User: An exposed proline sits on a loop of my target, a Streptomyces ricin B lectin domain-containing protein. What does an 85-residue minibinder need to fit the surface around it?

Target: MVNLSTGRCLDIRDGDLEQGNDVVTAPCSGSATQRWRFDTYLGVLRSAADDDFCLDSRGATDRGVGIWTCDSVHSDNGDNLRFSVGPDGTIRPDIAIETAVTPDGRHGVALRPLDGERDQRWRAGTR

Starting binder: LSVAQLRAIFEELLSHFEEFYAAYLAGEADRFGLDPEELLVVLRGYLRRMQATRDRIRAQGADVAPESARKFERYTREVNEIRSQ

Backbone model:
């Protein structure tokens, strides 16, 4: 997942596939931790590095974005793992559908209000 | 999630579906890096997720907007009639 404004990839901090770890932006490297598959049926973004880990909104717009085990989509907090990936390239969390995954600082990621800018738009791939 | 939030999710899913479906019907799946069979899987996924969202709204005693319901039901019929090989 490559940001159309910064050219950086959506990545898992330090490649550590552990519940609760942060999602960050990093220079695109071709790593499996920079590849994501959208499961349109469940509405979850699965890591290519480990299909059991999913993008996690953490249930609020002020906690950053992380990873969690995808099986939690079936729990009471399953909405935290649900996203919409639109044809416009936005990644929007169900818990705040009016926000999008956005680069925040040098390597951070935040859920920010939709503003139509390129920094809220992502494309598949790693280049 | 509240009924208002679930309705917003449903409308967003419907909007995404319409753009993908228009591309499918026009033979333009490659706009999204997909072949037509892959895009059809995406369309079916959207419809199933919209149904699940509507069911959650109905469980709270409400429904989606009538126009949106009519579109969703029509799209479901149309996509179900597409032959998959």

Expert: That proline is target P87, in a site made mostly of strands and loops. All structures and binding effects here are computed predictions, not laboratory measurements.

User: Binder E19, in helix 1, rests against target P87. What does E19Y do to binding?

Expert: Predicted binding is greatly enhanced, making this the current lead. Y19 also meets target P87, and an uncharged side chain probably suits that nonpolar ring better. Elsewhere, the binder gains contacts with target S84 and T40, while its F20 and F32 leave the proline.

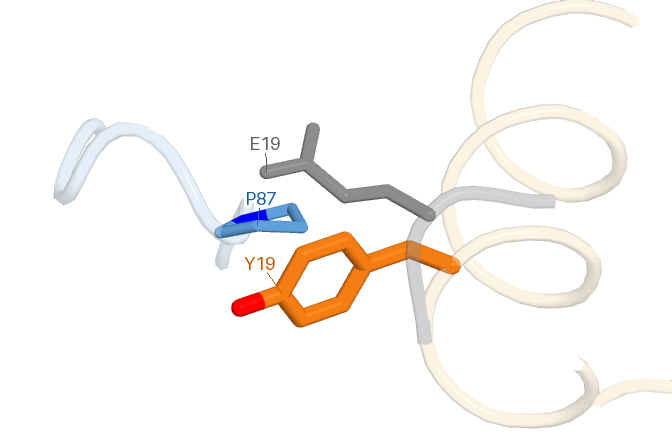
E19Y beside target P87, with the old side chain gray, the new one orange and target residues blue. Each close-up shows one of several predicted models, with close polar atoms joined by dashes; a bond that most other predictions lack is treated as absent in the text.

User: Binder I9 touches target D94 and I97, E12 pairs with target R92, H16 covers target S84, G86 and P87, and V42 has a backbone hydrogen bond with target T40. How does combining I9K, E12W, H16Y and V42S compare?

Expert: It is predicted to bind far worse than the current lead. No reliable bound arrangement emerges, and the four effects cannot be separated.

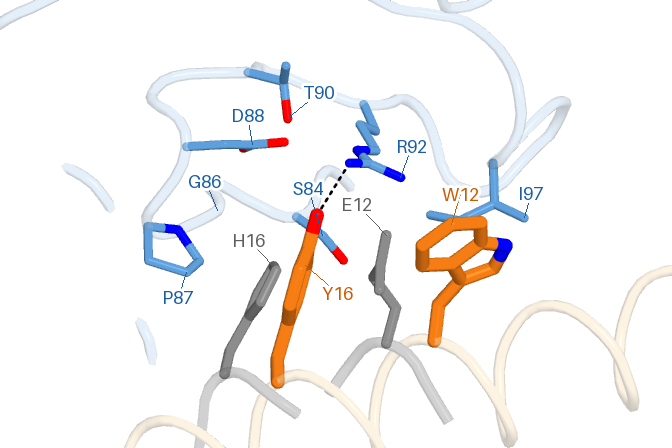
H16Y and E12W near target S84, G86, P87 and R92.

User: In helix 3, binder R49 forms a salt bridge with target D94 and hydrogen bonds to the target F83 backbone, while R56 pairs with target D79. Binder L13 grazes target S84. Would E12R, L13V, R49E and R56K strengthen binding?

Expert: No, predicted binding weakens sharply, and the binder's placement is uncertain. The two charge reversals plausibly turn salt bridges into repulsions.

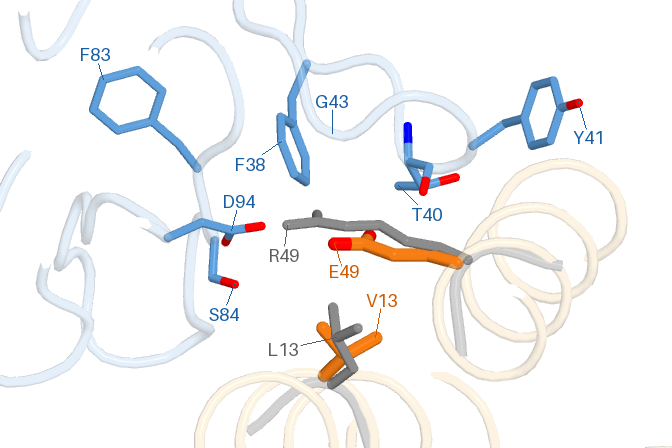
R49E and L13V overlaid on the earlier pose, near target F83, S84 and D94.

User: Is the binder weaker or stronger with H16D, Y19E, L39M and E78Y? The first two positions touch target P87; the others lack lasting contacts.

Expert: Weaker, the prediction says. Binder D16 gains a salt bridge with target R92, but both new acids lie against target P87, probably a poor setting for charge.

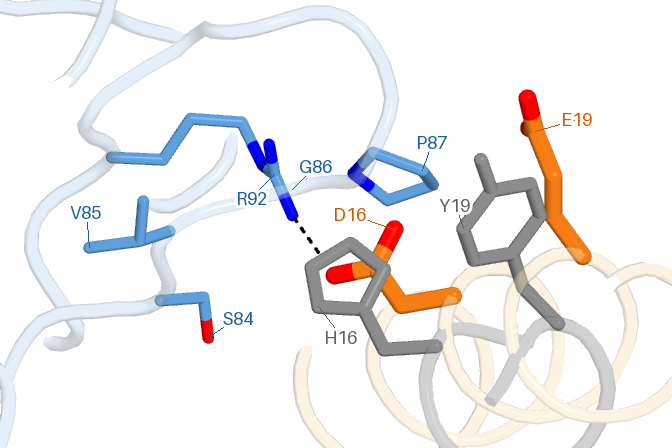
H16D and Y19E near target G86, P87 and R92.

User: What follows from E12T, which removes the binder's salt bridge with target R92?

Expert: Predicted binding is essentially unaltered, so the current lead stays. T12 leans on target I97, and the binder's V42 and Y46 lose contact with target T40. The bridge appears dispensable, perhaps because exposed charges are already well served by water.

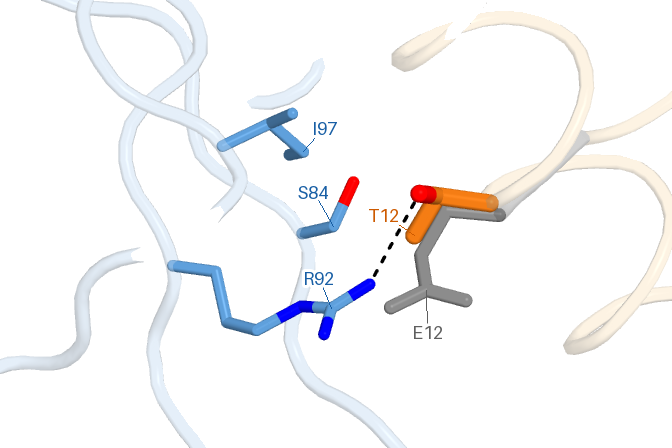
E12T among target S84, R92 and I97.

User: How does the set I9Y, H16D, V42S and R49Q compare? The old residues touch target I97, P87, T40 and D94, respectively.

Expert: It is expected to bind much worse, with no dependable pose. Glutamine cannot keep the salt bridge with target D94, though any of the four edits could contribute.

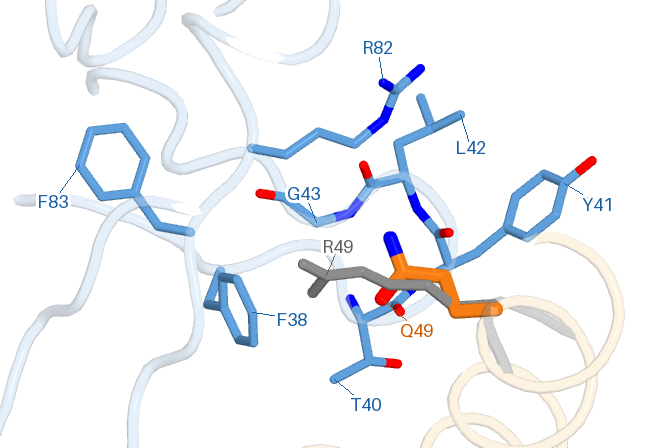
R49Q overlaid on the earlier pose, near target Y41, G43 and F83.

User: Would V42K alone, at the backbone contact with target T40, make binding stronger?

Expert: No, modelled binding falls steeply. No trustworthy complex shows why, but a long, charged lysine may not fit where the compact valine approaches the target.

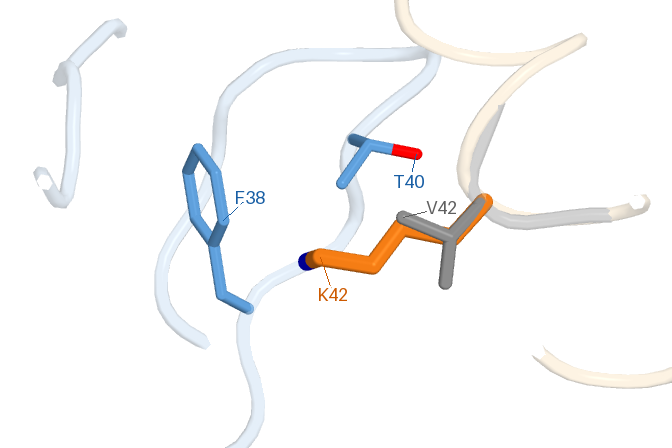
V42K overlaid on the earlier pose, beside target F38 and T40.

User: Is I9F weaker or stronger? That helix 1 isoleucine lies against target D94 and I97.

Expert: Much weaker, by prediction, and without a settled pose. The rigid aromatic ring may be too bulky for this spot.

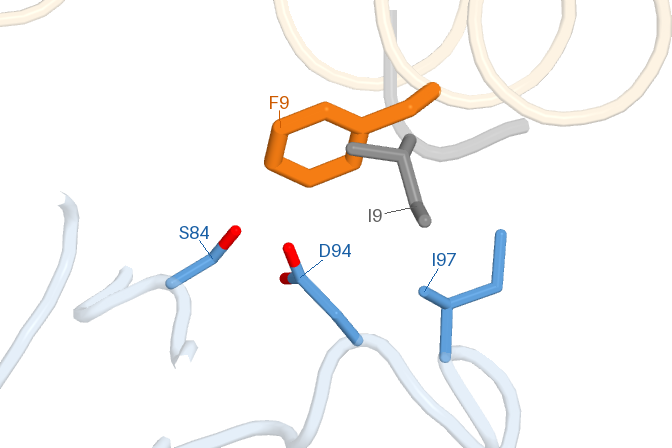
I9F near target S84, D94 and I97.

User: What is the effect of H16D by itself, where histidine covers target S84, G86 and P87?

Expert: Predicted binding is greatly reduced, and placement becomes unreliable. Aspartate probably covers this uncharged patch poorly. The contacts do not explain why it cost less alongside Y19E, L39M and E78Y.

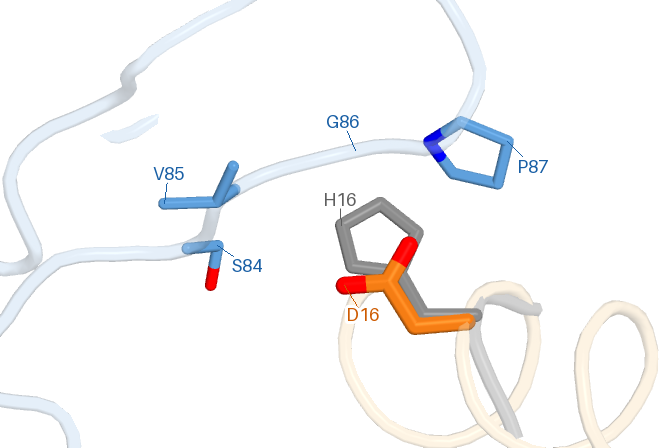
H16D overlaid on the earlier pose, beside target S84, V85, G86 and P87.

User: How do E12T, R44E, R48A and N80A compare together? Binder E12 pairs with target R92, R48 lies on target Y41, and binder R44 and N80 make no stable contact.

Expert: This variant is predicted to bind better and becomes the current lead, carrying all four edits. T12 meets target I97, A48 still touches target Y41, and V42 settles against target T40. E12T alone was neutral, so the others probably contribute, perhaps by reducing positive charge on helix 3.

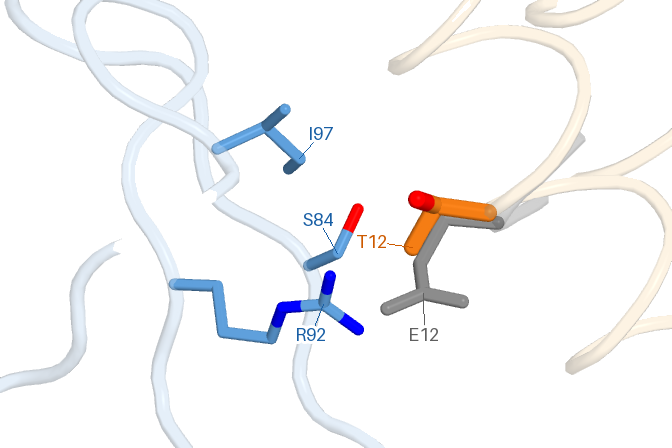
E12T beside target S84, R92 and I97.

User: Would L1V, T12G, R49A and R56K strengthen that design? Binder L1 and R56 contact target D79, T12 touches target I97, and R49 bridges to target D94.

Expert: No, computed binding drops heavily, with no clear docking arrangement. Alanine cannot replace arginine's polar bonds, and glycine may loosen helix 1, but neither effect is isolated.

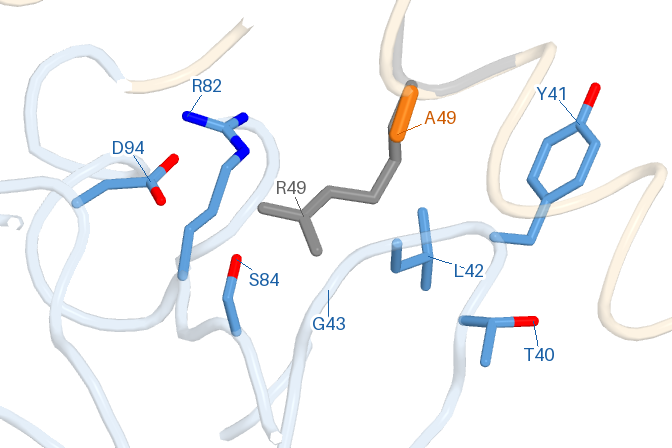
R49A overlaid on the earlier pose, near target Y41, G43 and D94.

User: Weaker or stronger with V42E, G45P, Y46F and R49V? All four positions face target T40, with G45 and Y46 only brushing it.

Expert: Far weaker is the prediction, and the pose is uncertain. Proline may distort helix 3, on top of the loss of the arginine's bonds.

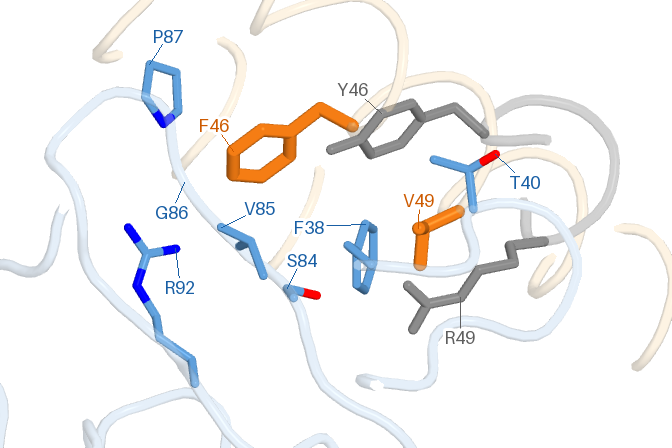
R49V and Y46F with target F38, T40 and V85.

User: What does Y19V do, where the binder's tyrosine rests on target P87?

Expert: Modelled binding is about the same, and the current lead keeps Y19. Valine still reaches the proline. Since glutamate fared poorly here, an uncharged, hydrophobic contact seems to matter more than an aromatic ring.

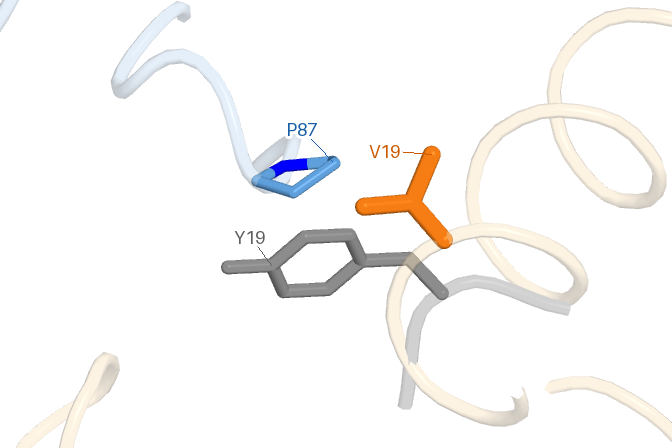
Y19V beside target P87.

User: How does R49E alone compare? The arginine touches target T40, Y41 and G43, besides bonding to target F83 and D94.

Expert: It is predicted to bind far worse, with no reliable placement. Glutamate would likely forfeit both bonds and repel target D94.

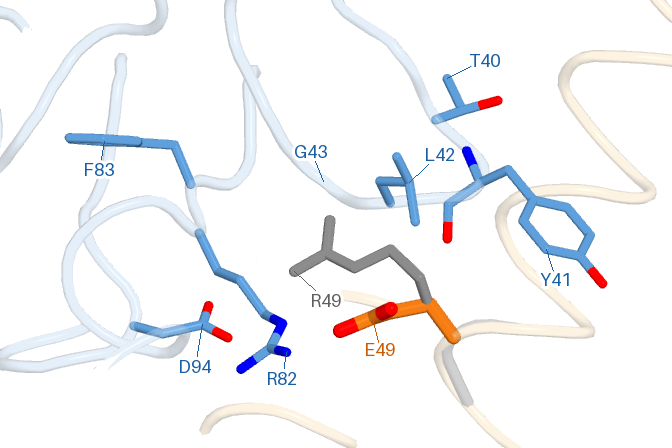
R49E overlaid on the earlier pose, near target Y41, F83 and D94.

User: Would L1F, I9V, L13S and V41M increase binding? L1 touches target D79, I9 meets target D94 and I97, and binder L13 and V41 skim target S84 and T40, respectively.

Expert: No, a large decrease is predicted. Yet F1 adds target D94 and I95, V9 keeps its partners, and S13 and M41 remain marginal. These contacts do not explain the loss, though smaller residues at positions 9 and 13 might support helix 1 less well.

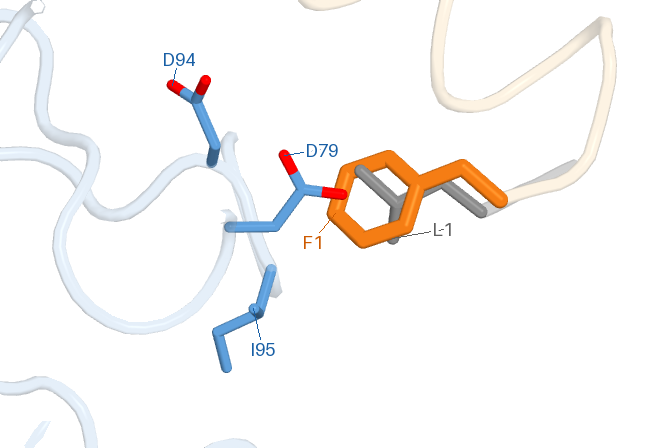
L1F near target D79, D94 and I95.

User: Binder G45 only grazes target T40 and Y41. Is G45A weaker or stronger?

Expert: Probably neither; the predictions are roughly equal, so G45 stays. Alanine sits more snugly against both residues, but binder V42 loses its contact with target T40, possibly offsetting the gain.

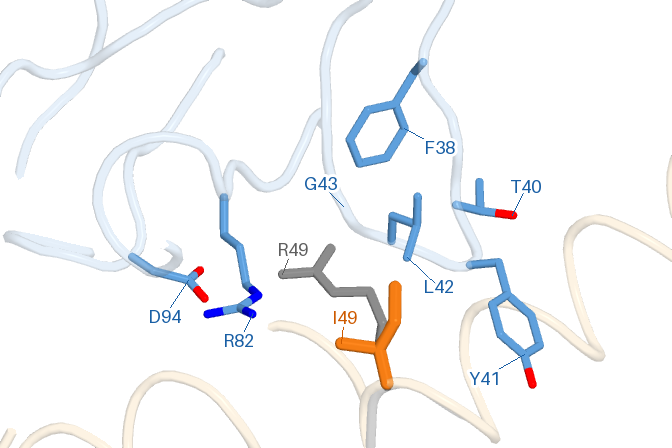
R49I overlaid on the earlier pose, near target Y41, G43 and D94.

User: Just before G45A in the series comes R49I, replacing the arginine bonded to target F83 and D94. What is its consequence?

Expert: Predicted binding is greatly reduced, with no secure pose. Hydrophobic bulk apparently cannot replace arginine's reach and charge. Neither R49I nor G45A is carried forward.

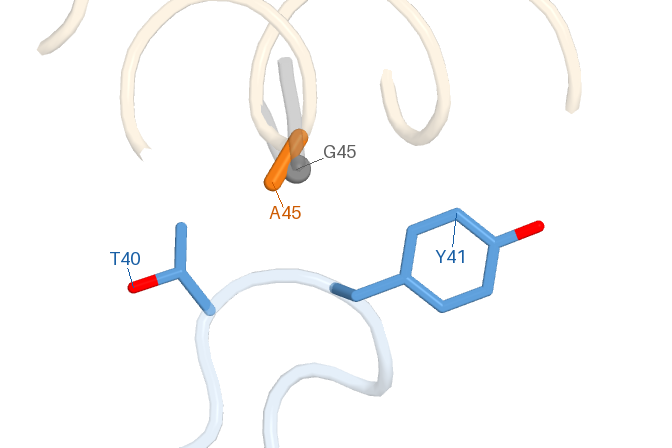
G45A beside target T40 and Y41.

User: How does L1F alone compare, at the binder's N-terminal contact with target D79?

Expert: It is expected to bind worse than the current lead. F1 also reaches target D94 and I95, and T12 gains a hydrogen bond to target R92, so extra contacts need not help. The ring may shield the target's aspartates from water. The milder loss suggests that its earlier companion edits did harm too.

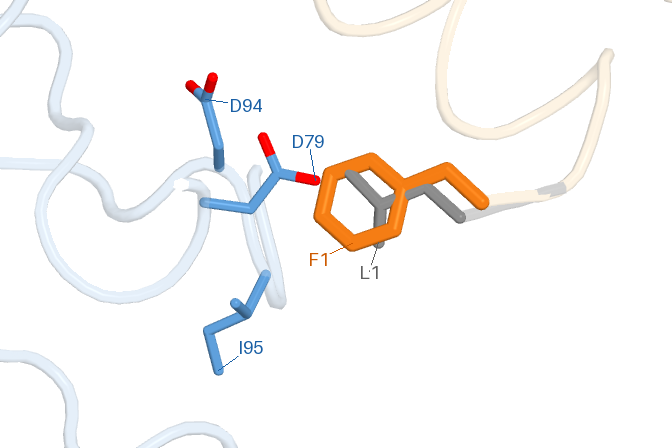
L1F beside target D79, D94 and I95.

User: Binder Y46, in helix 3, lightly brushes target F38, T40 and V85. Would Y46T strengthen binding?

Expert: Yes, predicted binding gets stronger, and this becomes the current lead. T46 only skims target T40, while binder F32 regains contact with target P87. Removing a bulky, loosely engaged ring may let the helices seat better.

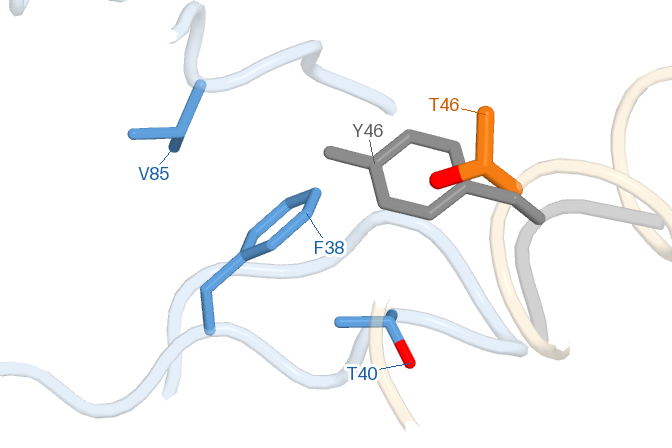
Y46T near target F38, T40 and V85.

User: Which design is best overall?

Expert: The one carrying E12T, E19Y, R44E, Y46T, R48A and N80A. It is predicted to bind far better than the start, with a confidently modelled interface.

Its sequence: LSVAQLRAIFETLLSHFEYFYAAYLAGEADRFGLDPEELLVVLEGTLARMQATRDRIRAQGADVAPESARKFERYTREVAEIRSQ

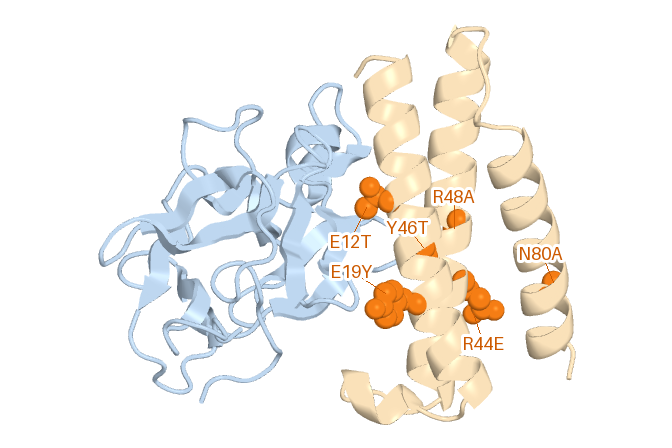
The final complex, with the target pale blue, the binder pale orange and side chains that differ from the start as orange spheres.

User: What does this target want from a binder?

Expert: The predictions favor arginine at binder position 49, reaching target D94 and the target F83 backbone. They favor uncharged cover for target P87, from binder H16, F20, F32 and either tyrosine or valine at 19. Aliphatic I9 suits target I97, and V42 suits target T40. Threonine is preferred to tyrosine at 46, while threonine at 12 and alanine at 48 suffice. Binder R56 pairs with target D79, though no trial isolates its value.

They argue against replacing R49, placing acids beside the target's proline, putting lysine at 42, or adding phenylalanine at 1 or 9.